Substitutions in a minibinder against a MerR-type helix-turn-helix protein

Our target is an HTH merR-type domain-containing protein from Pseudomonadota: MKIGELAEKTDCPVQTIRYYEREGLLPEPARTEGNYRLYGDTHLERLSIIRRCRSLDMTLDEIRTLLRFRDAPEENCAEVNILLDSHIGHVAARISELKALEKELKQLRQTCNEVNAAKDCGILNNLATESAAPARSKKTKTGHVHGSHARSAN

We start from this 91-residue minibinder: GERRRRLNAIIEEFITVPAADNEREGITPSPAQLVQMAIDFAEDLREFGFDLTPREAARAVGEDFRENPALSNDPANRRFVDGVLAAMAAQ

Here is the predicted structure of the unmutated complex.
């Protein structure tokens, strides 16, 4: 299939497929008589794996490691196990953060048991006071990353 | 019209996706890699019904970029487009 069809079947932008190809994550495709790149089932399968790994928040280097061991199934996979264990640890930390956020939202919800005007709403009043004081970004803000400027390209 | 809007949409993907990937992965493509990206893009455009040389494709990229503040206001996009145009000019 041509790259446009591969992109449609995998729900993956053409330029993302090109990027993975340049990074050596995809095998070099065959060429048609008209000199178009021709992609096959191997490319579909590897893109599915790569997309899955990216959805798990894995880096390209981590994905490259996984694909290397997939291509050499008789090698010892201890490195893959270590990589996955480390990644599981990062996911567990994020789960703990989300659980703390859930607890805060439940506590905030408990501040309003009646339907009131917005100025009298316990939820809105709580957001105005608590968010200003304790949510001061001591962990992720200034001081930790010198030379780091605007984070988002908005 | 509609054909031009389709071309612009394809160009905008060519700019924004690599620019974002390069920033996320900390990659600075070499001039040779940027030339190859323009060649590959011209090939993709031909599949989509736009018969442009790599130089014409790069020129169209630069033109659409400069005319679109949503693209040109992003420093990552500017680094990528400037790189492509400089690499192609050196050919």

Let's look at the site. The binder's first helix lies along target residues Pro13 to Tyr19 and reaches Arg54 and Leu60. Its second helix faces the target's Arg18, Arg22, Arg31 and Arg37, along with Tyr36 and the N-terminus, so much of this surface is positively charged.

Every structure and binding outcome you meet here is computed by a prediction model; none is measured. We compare each variant with the parent sequence, meaning the best design up to that point.

1. We begin with Glu25Lys. In the binder's first helix, Glu25 forms a salt bridge with target Arg54 and rests against Leu60. The variant ranks far worse, and we keep the glutamate. The model cannot place the binder with confidence, probably because an attraction to Arg54 has become a repulsion.

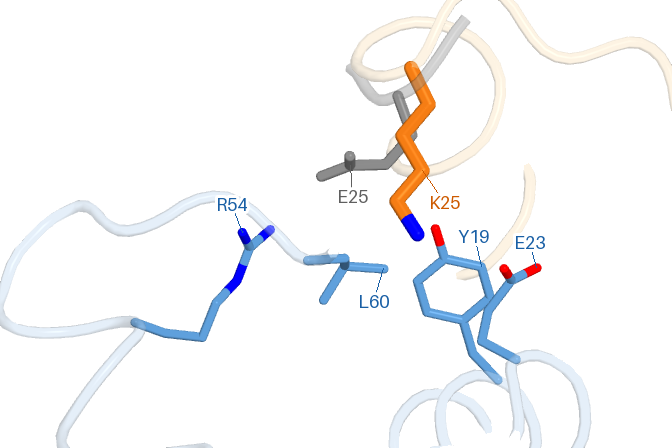
Glu25Lys overlaid on the parent pose near target Tyr19, Arg54 and Leu60, with the old side chain gray, the new one orange and target residues blue. In every panel, a dashed line is a polar contact in that particular model; the text counts only contacts that most of the models share.

2. Next comes Arg46Asn, in the second helix. The arginine lies against target Tyr36 and hydrogen bonds to it and to the backbone of Gly34. Predicted affinity decreases sharply, so the parent sequence stands. There is no reliable complex to inspect, but asparagine may simply be too short to reach the tyrosine.

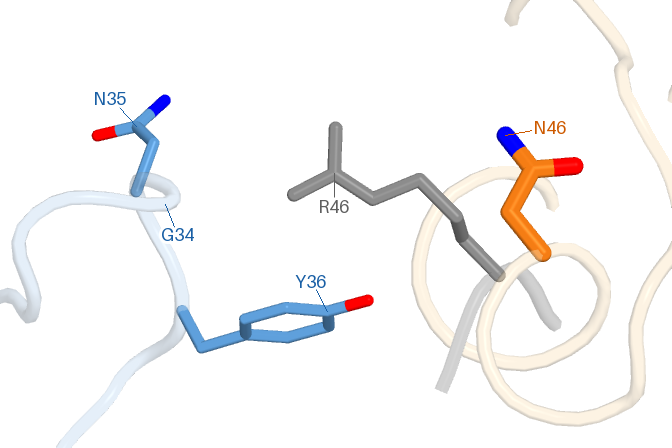
Arg46Asn overlaid on the parent pose, with target Gly34, Asn35 and Tyr36.

3. Now take Ile27Leu + Arg46Met. Ile27, in a binder loop, leans on target Tyr19, and Arg46 has the contacts we just saw. The pair ranks about the same and is not carried forward. Leu27 only grazes Tyr19, and Met46 brushes Tyr36 without the hydrogen bonds. Those bonds therefore look dispensable, perhaps as long as the side chain stays long and flexible, although we cannot separate the two substitutions.

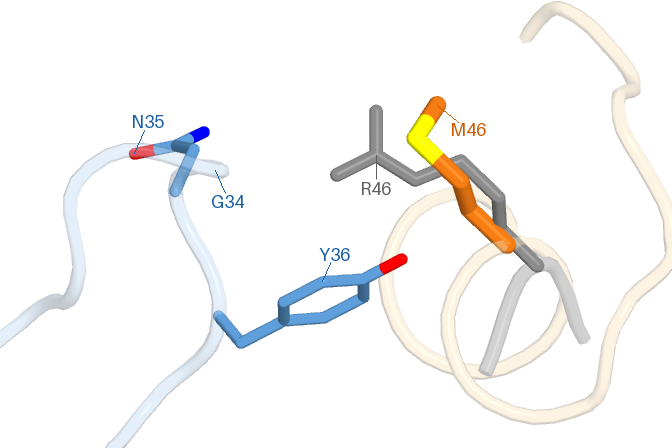
Arg46Met beside target Gly34, Asn35 and Tyr36.

4. Consider Asp44His + Asp74Asn. Binder Asp44, in the second helix, pairs with target Arg18, while Asp74 sits in a loop with no steady target contact. The modelled interaction gets much weaker, and both aspartates stay. No dependable binding arrangement emerges. Losing the Arg18 salt bridge is the likelier cause, though neither substitution is tested alone.

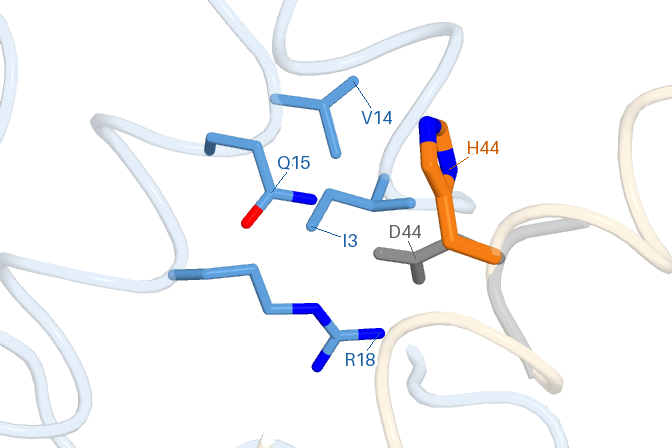
Asp44His overlaid on the parent pose, near target Val14, Gln15 and Arg18.

5. Glu47Asp shortens a second-helix side chain that touches target Lys2 and Tyr36 and hydrogen bonds to the backbone of Gly4. Predicted affinity increases, and this becomes the parent sequence. Asp47 still meets Lys2 and Tyr36, but trades the Gly4 bond for a salt bridge with target Arg37. The shorter acid seems to suit this basic patch, even though the first helix loses some packing against the target's Thr16, Tyr19 and Leu60.

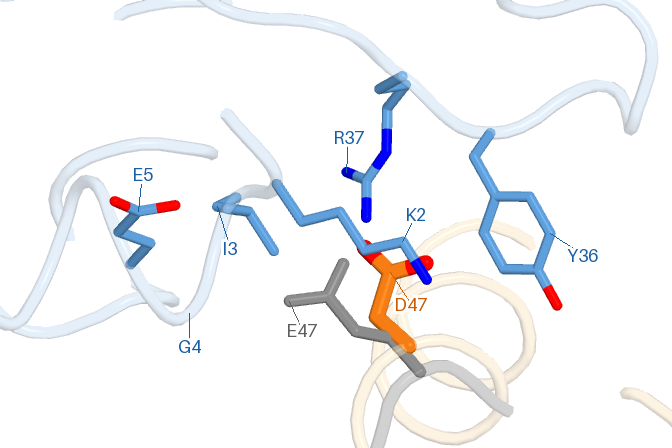
Glu47Asp among target Lys2, Gly4, Tyr36 and Arg37.

6. We turn to Glu13Arg + Ile27Lys. Glu13, in the first helix, sits against target Pro13 and hydrogen bonds to the backbone of Val14 and Gln15; binder Ile27 now only skims Tyr19. This variant ranks far worse and is set aside, with no trustworthy placement on the target. Backbone NH groups at the start of a helix welcome a carboxylate, so arginine is plausibly a poor match. The added lysine could also hurt beside so basic a surface.

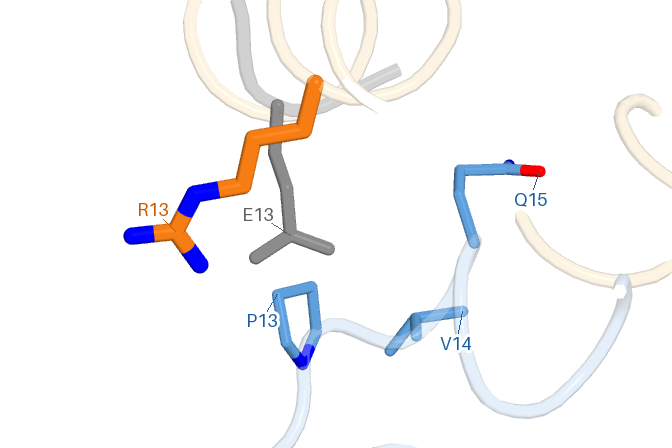
Glu13Arg with target Pro13, Val14 and Gln15.

7. With Arg46Leu we return to the second helix. In the current parent sequence, Arg46 contacts target Tyr36 and hydrogen bonds to the backbone of Asn35. The substitution is expected to reduce affinity greatly, so arginine remains. The model settles on no convincing complex. Since methionine is tolerated in an earlier background and asparagine is not, reach and flexibility may matter more here than hydrophobicity.

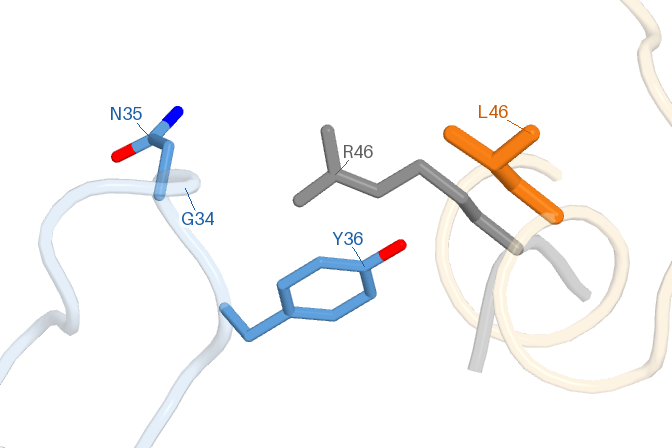
Arg46Leu overlaid on the parent pose, beside target Gly34, Asn35 and Tyr36.

8. Glu25Asp keeps the charge but removes a methylene from the binder's salt-bridge partner for target Arg54. Predicted affinity decreases steeply, and the parent sequence is unchanged. The binder's position becomes uncertain, so contacts cannot tell us why. One possibility is that, in this sequence, the shorter acid crowds its charge against binder Asp21, a helical turn away.

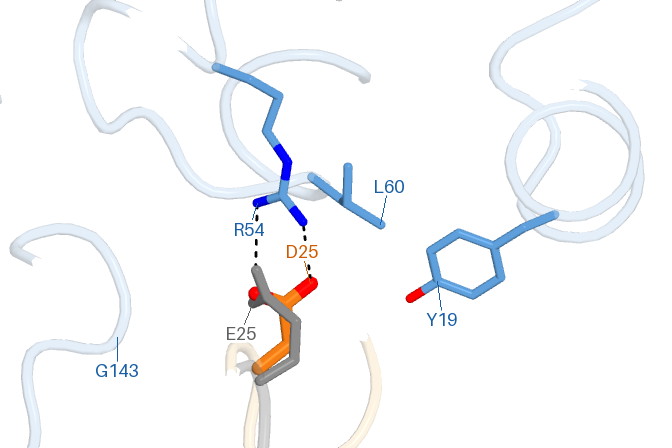
Glu25Asp near target Tyr19, Arg54 and Leu60.

9. Glu13Phe + Phe14Trp changes two neighbours in the first helix. Glu13 holds the target backbone at Val14 and Gln15, and Phe14 lies against Gln15. The modelled interaction gets far weaker, and we retain neither substitution. No confident arrangement is found. Phenylalanine cannot make glutamate's hydrogen bonds, which fits our reading of variant 6, but the bulk of tryptophan may contribute too.

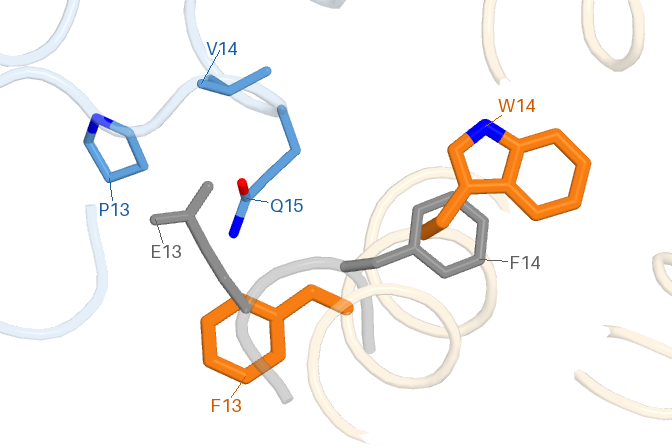
Glu13Phe + Phe14Trp beside target Pro13, Val14 and Gln15.

10. Staying in the first helix, we have Ile10Arg + Asp21Leu. Ile10 has no consistent contact with the target, and Asp21 just brushes its Tyr19. The variant ranks better and takes over as the parent sequence. Leu21 packs against Tyr19, while Arg10 only grazes target Val14. Elsewhere, binder Val17 regains target Thr16, and binder Asp40 bridges to Arg37. A nonpolar side chain on the aromatic ring is an appealing explanation, but the gain belongs to the pair.

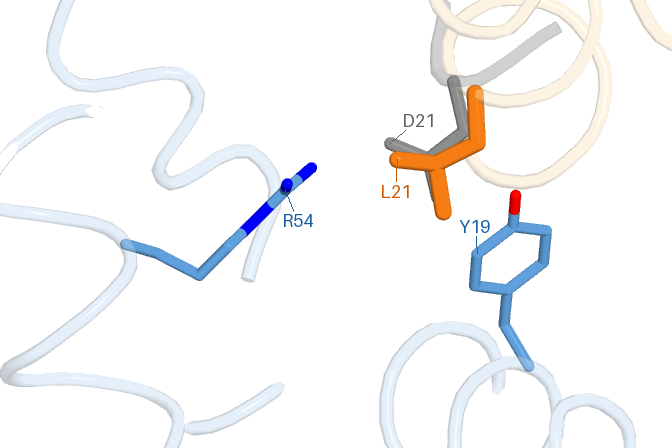
Asp21Leu with target Tyr19 and Arg54.

11. Leu21Ala trims that leucine, which rests on target Tyr19, to a methyl group. Predicted affinity is essentially unchanged, and leucine stays. Ala21 still contacts the ring, although the salt bridges from binder Glu25 to Arg54 and from Asp40 to Arg22 disappear. Bulk is apparently optional here, so any benefit at this position in variant 10 may come from removing the aspartate.

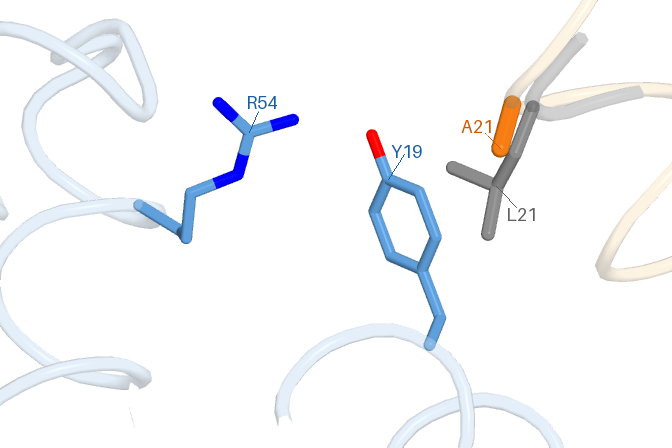
Leu21Ala with target Tyr19 and Arg54.

12. Asp40Asn neutralizes a second-helix residue that lies against target Arg18 and forms salt bridges with Arg18, Arg22 and Arg37. It ranks about level with the parent sequence, which we keep. Asn40 preserves the packing and loses the bridges. Meanwhile binder Glu43 picks up Arg18 and Asp47 picks up Arg37, suggesting that neighbouring acids can cover for this one.

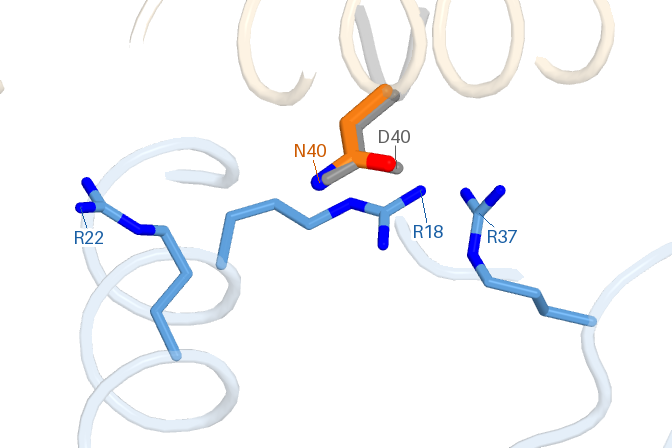
Asp40Asn facing target Arg18, Arg22 and Arg37.

13. Now for Arg10Pro + Arg24Gln, both in the first helix. Arg10 lightly touches target Val14, and Arg24 lies against target Arg54 despite their like charges. The modelled interaction gets weaker, so both arginines remain. Neither new residue holds a steady contact, and binder Phe48 loses Val14. Proline may distort the helix, or the packing of Arg24 may be worth more than its repulsion costs; this pair cannot tell us which.

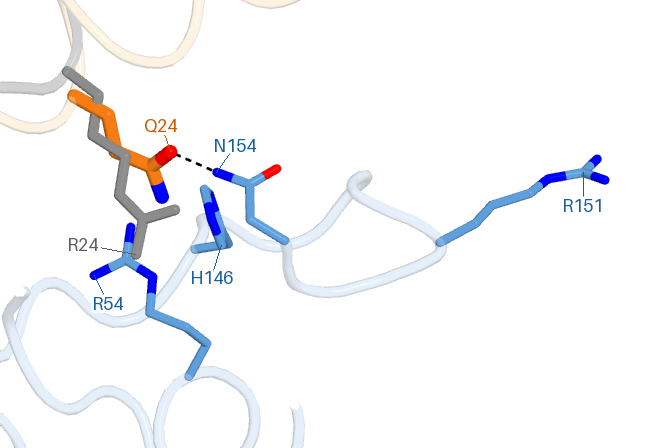
Arg24Gln with target Arg54, His146, Arg151 and Asn154.

14. Glu25Asp comes up again, on the current parent sequence, where Glu25 still pairs with target Arg54. Predicted affinity increases, and we carry the substitution forward. Asp25 keeps the salt bridge, hydrogen bonds to target Tyr19 and touches Leu60, while binder Ile27 settles against the target's Tyr19 and Glu23. Compare this with variant 8: the backgrounds differ only by Ile10Arg + Asp21Leu. Removing the nearby acid at 21 plausibly lets the shorter one fit at 25.

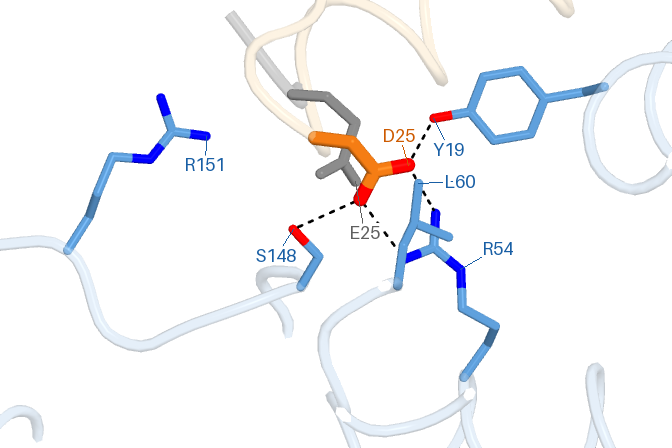
Glu25Asp among target Tyr19, Arg54, Leu60 and Arg151.

15. Phe14Asn + Asp47Phe involves both interface helices. Phe14 rests on target Gln15, and Asp47 on target Lys2 and Tyr36. Together they are expected to reduce affinity, and the parent sequence holds. Asn14 still contacts Gln15 and adds a hydrogen bond, while Phe47 meets Lys2 and Gly4 but leaves Tyr36. The cost could lie in losing an acid beside a basic patch, or in losing aromatic surface at 14.

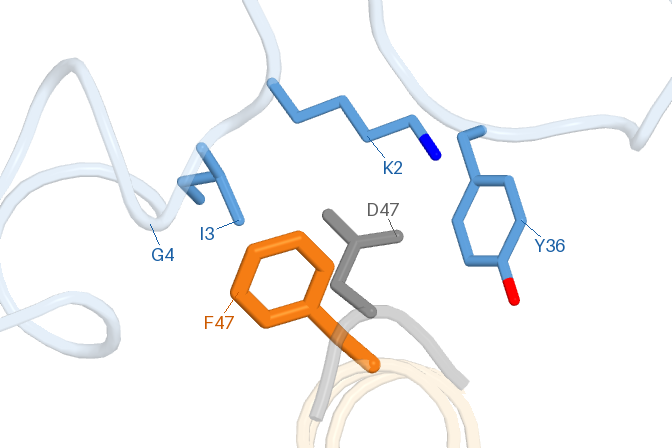
Asp47Phe near target Lys2, Gly4 and Tyr36.

16. Thr16Ser + Asp82Glu alters the binder's first and fifth helices, at positions with no steady target contact. The ranking hardly moves, and neither substitution is adopted. The new residues also stay off the target, presumably why these conservative changes matter so little.

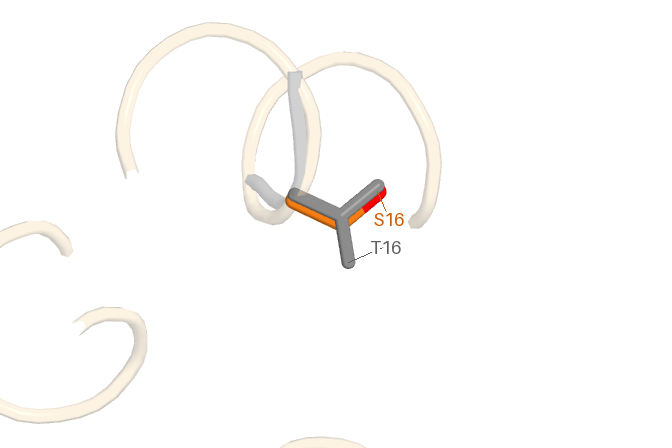
Thr16Ser, with no target residue close enough to be drawn.

The best design overall is variant 14, which carries Ile10Arg + Asp21Leu + Glu25Asp + Glu47Asp. It ranks far better than the starting design, and its interface is predicted with confidence.

Here is its sequence: GERRRRLNARIEEFITVPAALNERDGITPSPAQLVQMAIDFAEDLRDFGFDLTPREAARAVGEDFRENPALSNDPANRRFVDGVLAAMAAQ

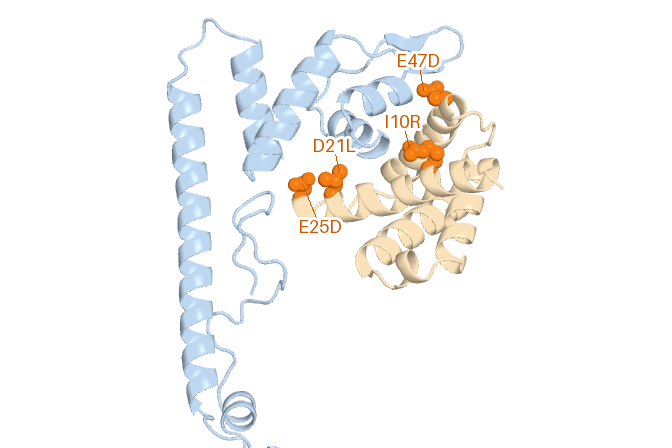
The whole final complex, with the target pale blue, the binder pale orange and side chains that differ from the start as orange spheres.

So what does this target want? Along the binder's second helix, the predictions favor acids facing the basic surface: Asp44 at target Arg18, Glu43 at Arg31 and Arg37, and a short aspartate at 47 beside Lys2 and Tyr36. The charge at binder position 40 appears dispensable while those neighbours remain. Position 46 seems to need a long, flexible side chain that reaches target Tyr36.

Along the first helix, they favor Glu13 at the backbone of target Val14 and Gln15, a nonpolar residue at 21 against Tyr19, and an acid at 25 for Arg54. Aspartate is preferred at 25 only in the background with Arg10 and Leu21. Binder Phe14, Val17, Pro18, Ile27, Met37 and Phe48 supply the surrounding packing, and Arg24 bridges to target Asp57.

The predictions disfavor lysine at 25 and asparagine or leucine at 46. With less certainty, because the substitutions come in pairs, they also argue against replacing Glu13 or Asp44, putting proline at 10, or putting phenylalanine at 47. Judge each choice together with its neighbours, since the same substitution can decrease predicted affinity in one sequence and increase it in another.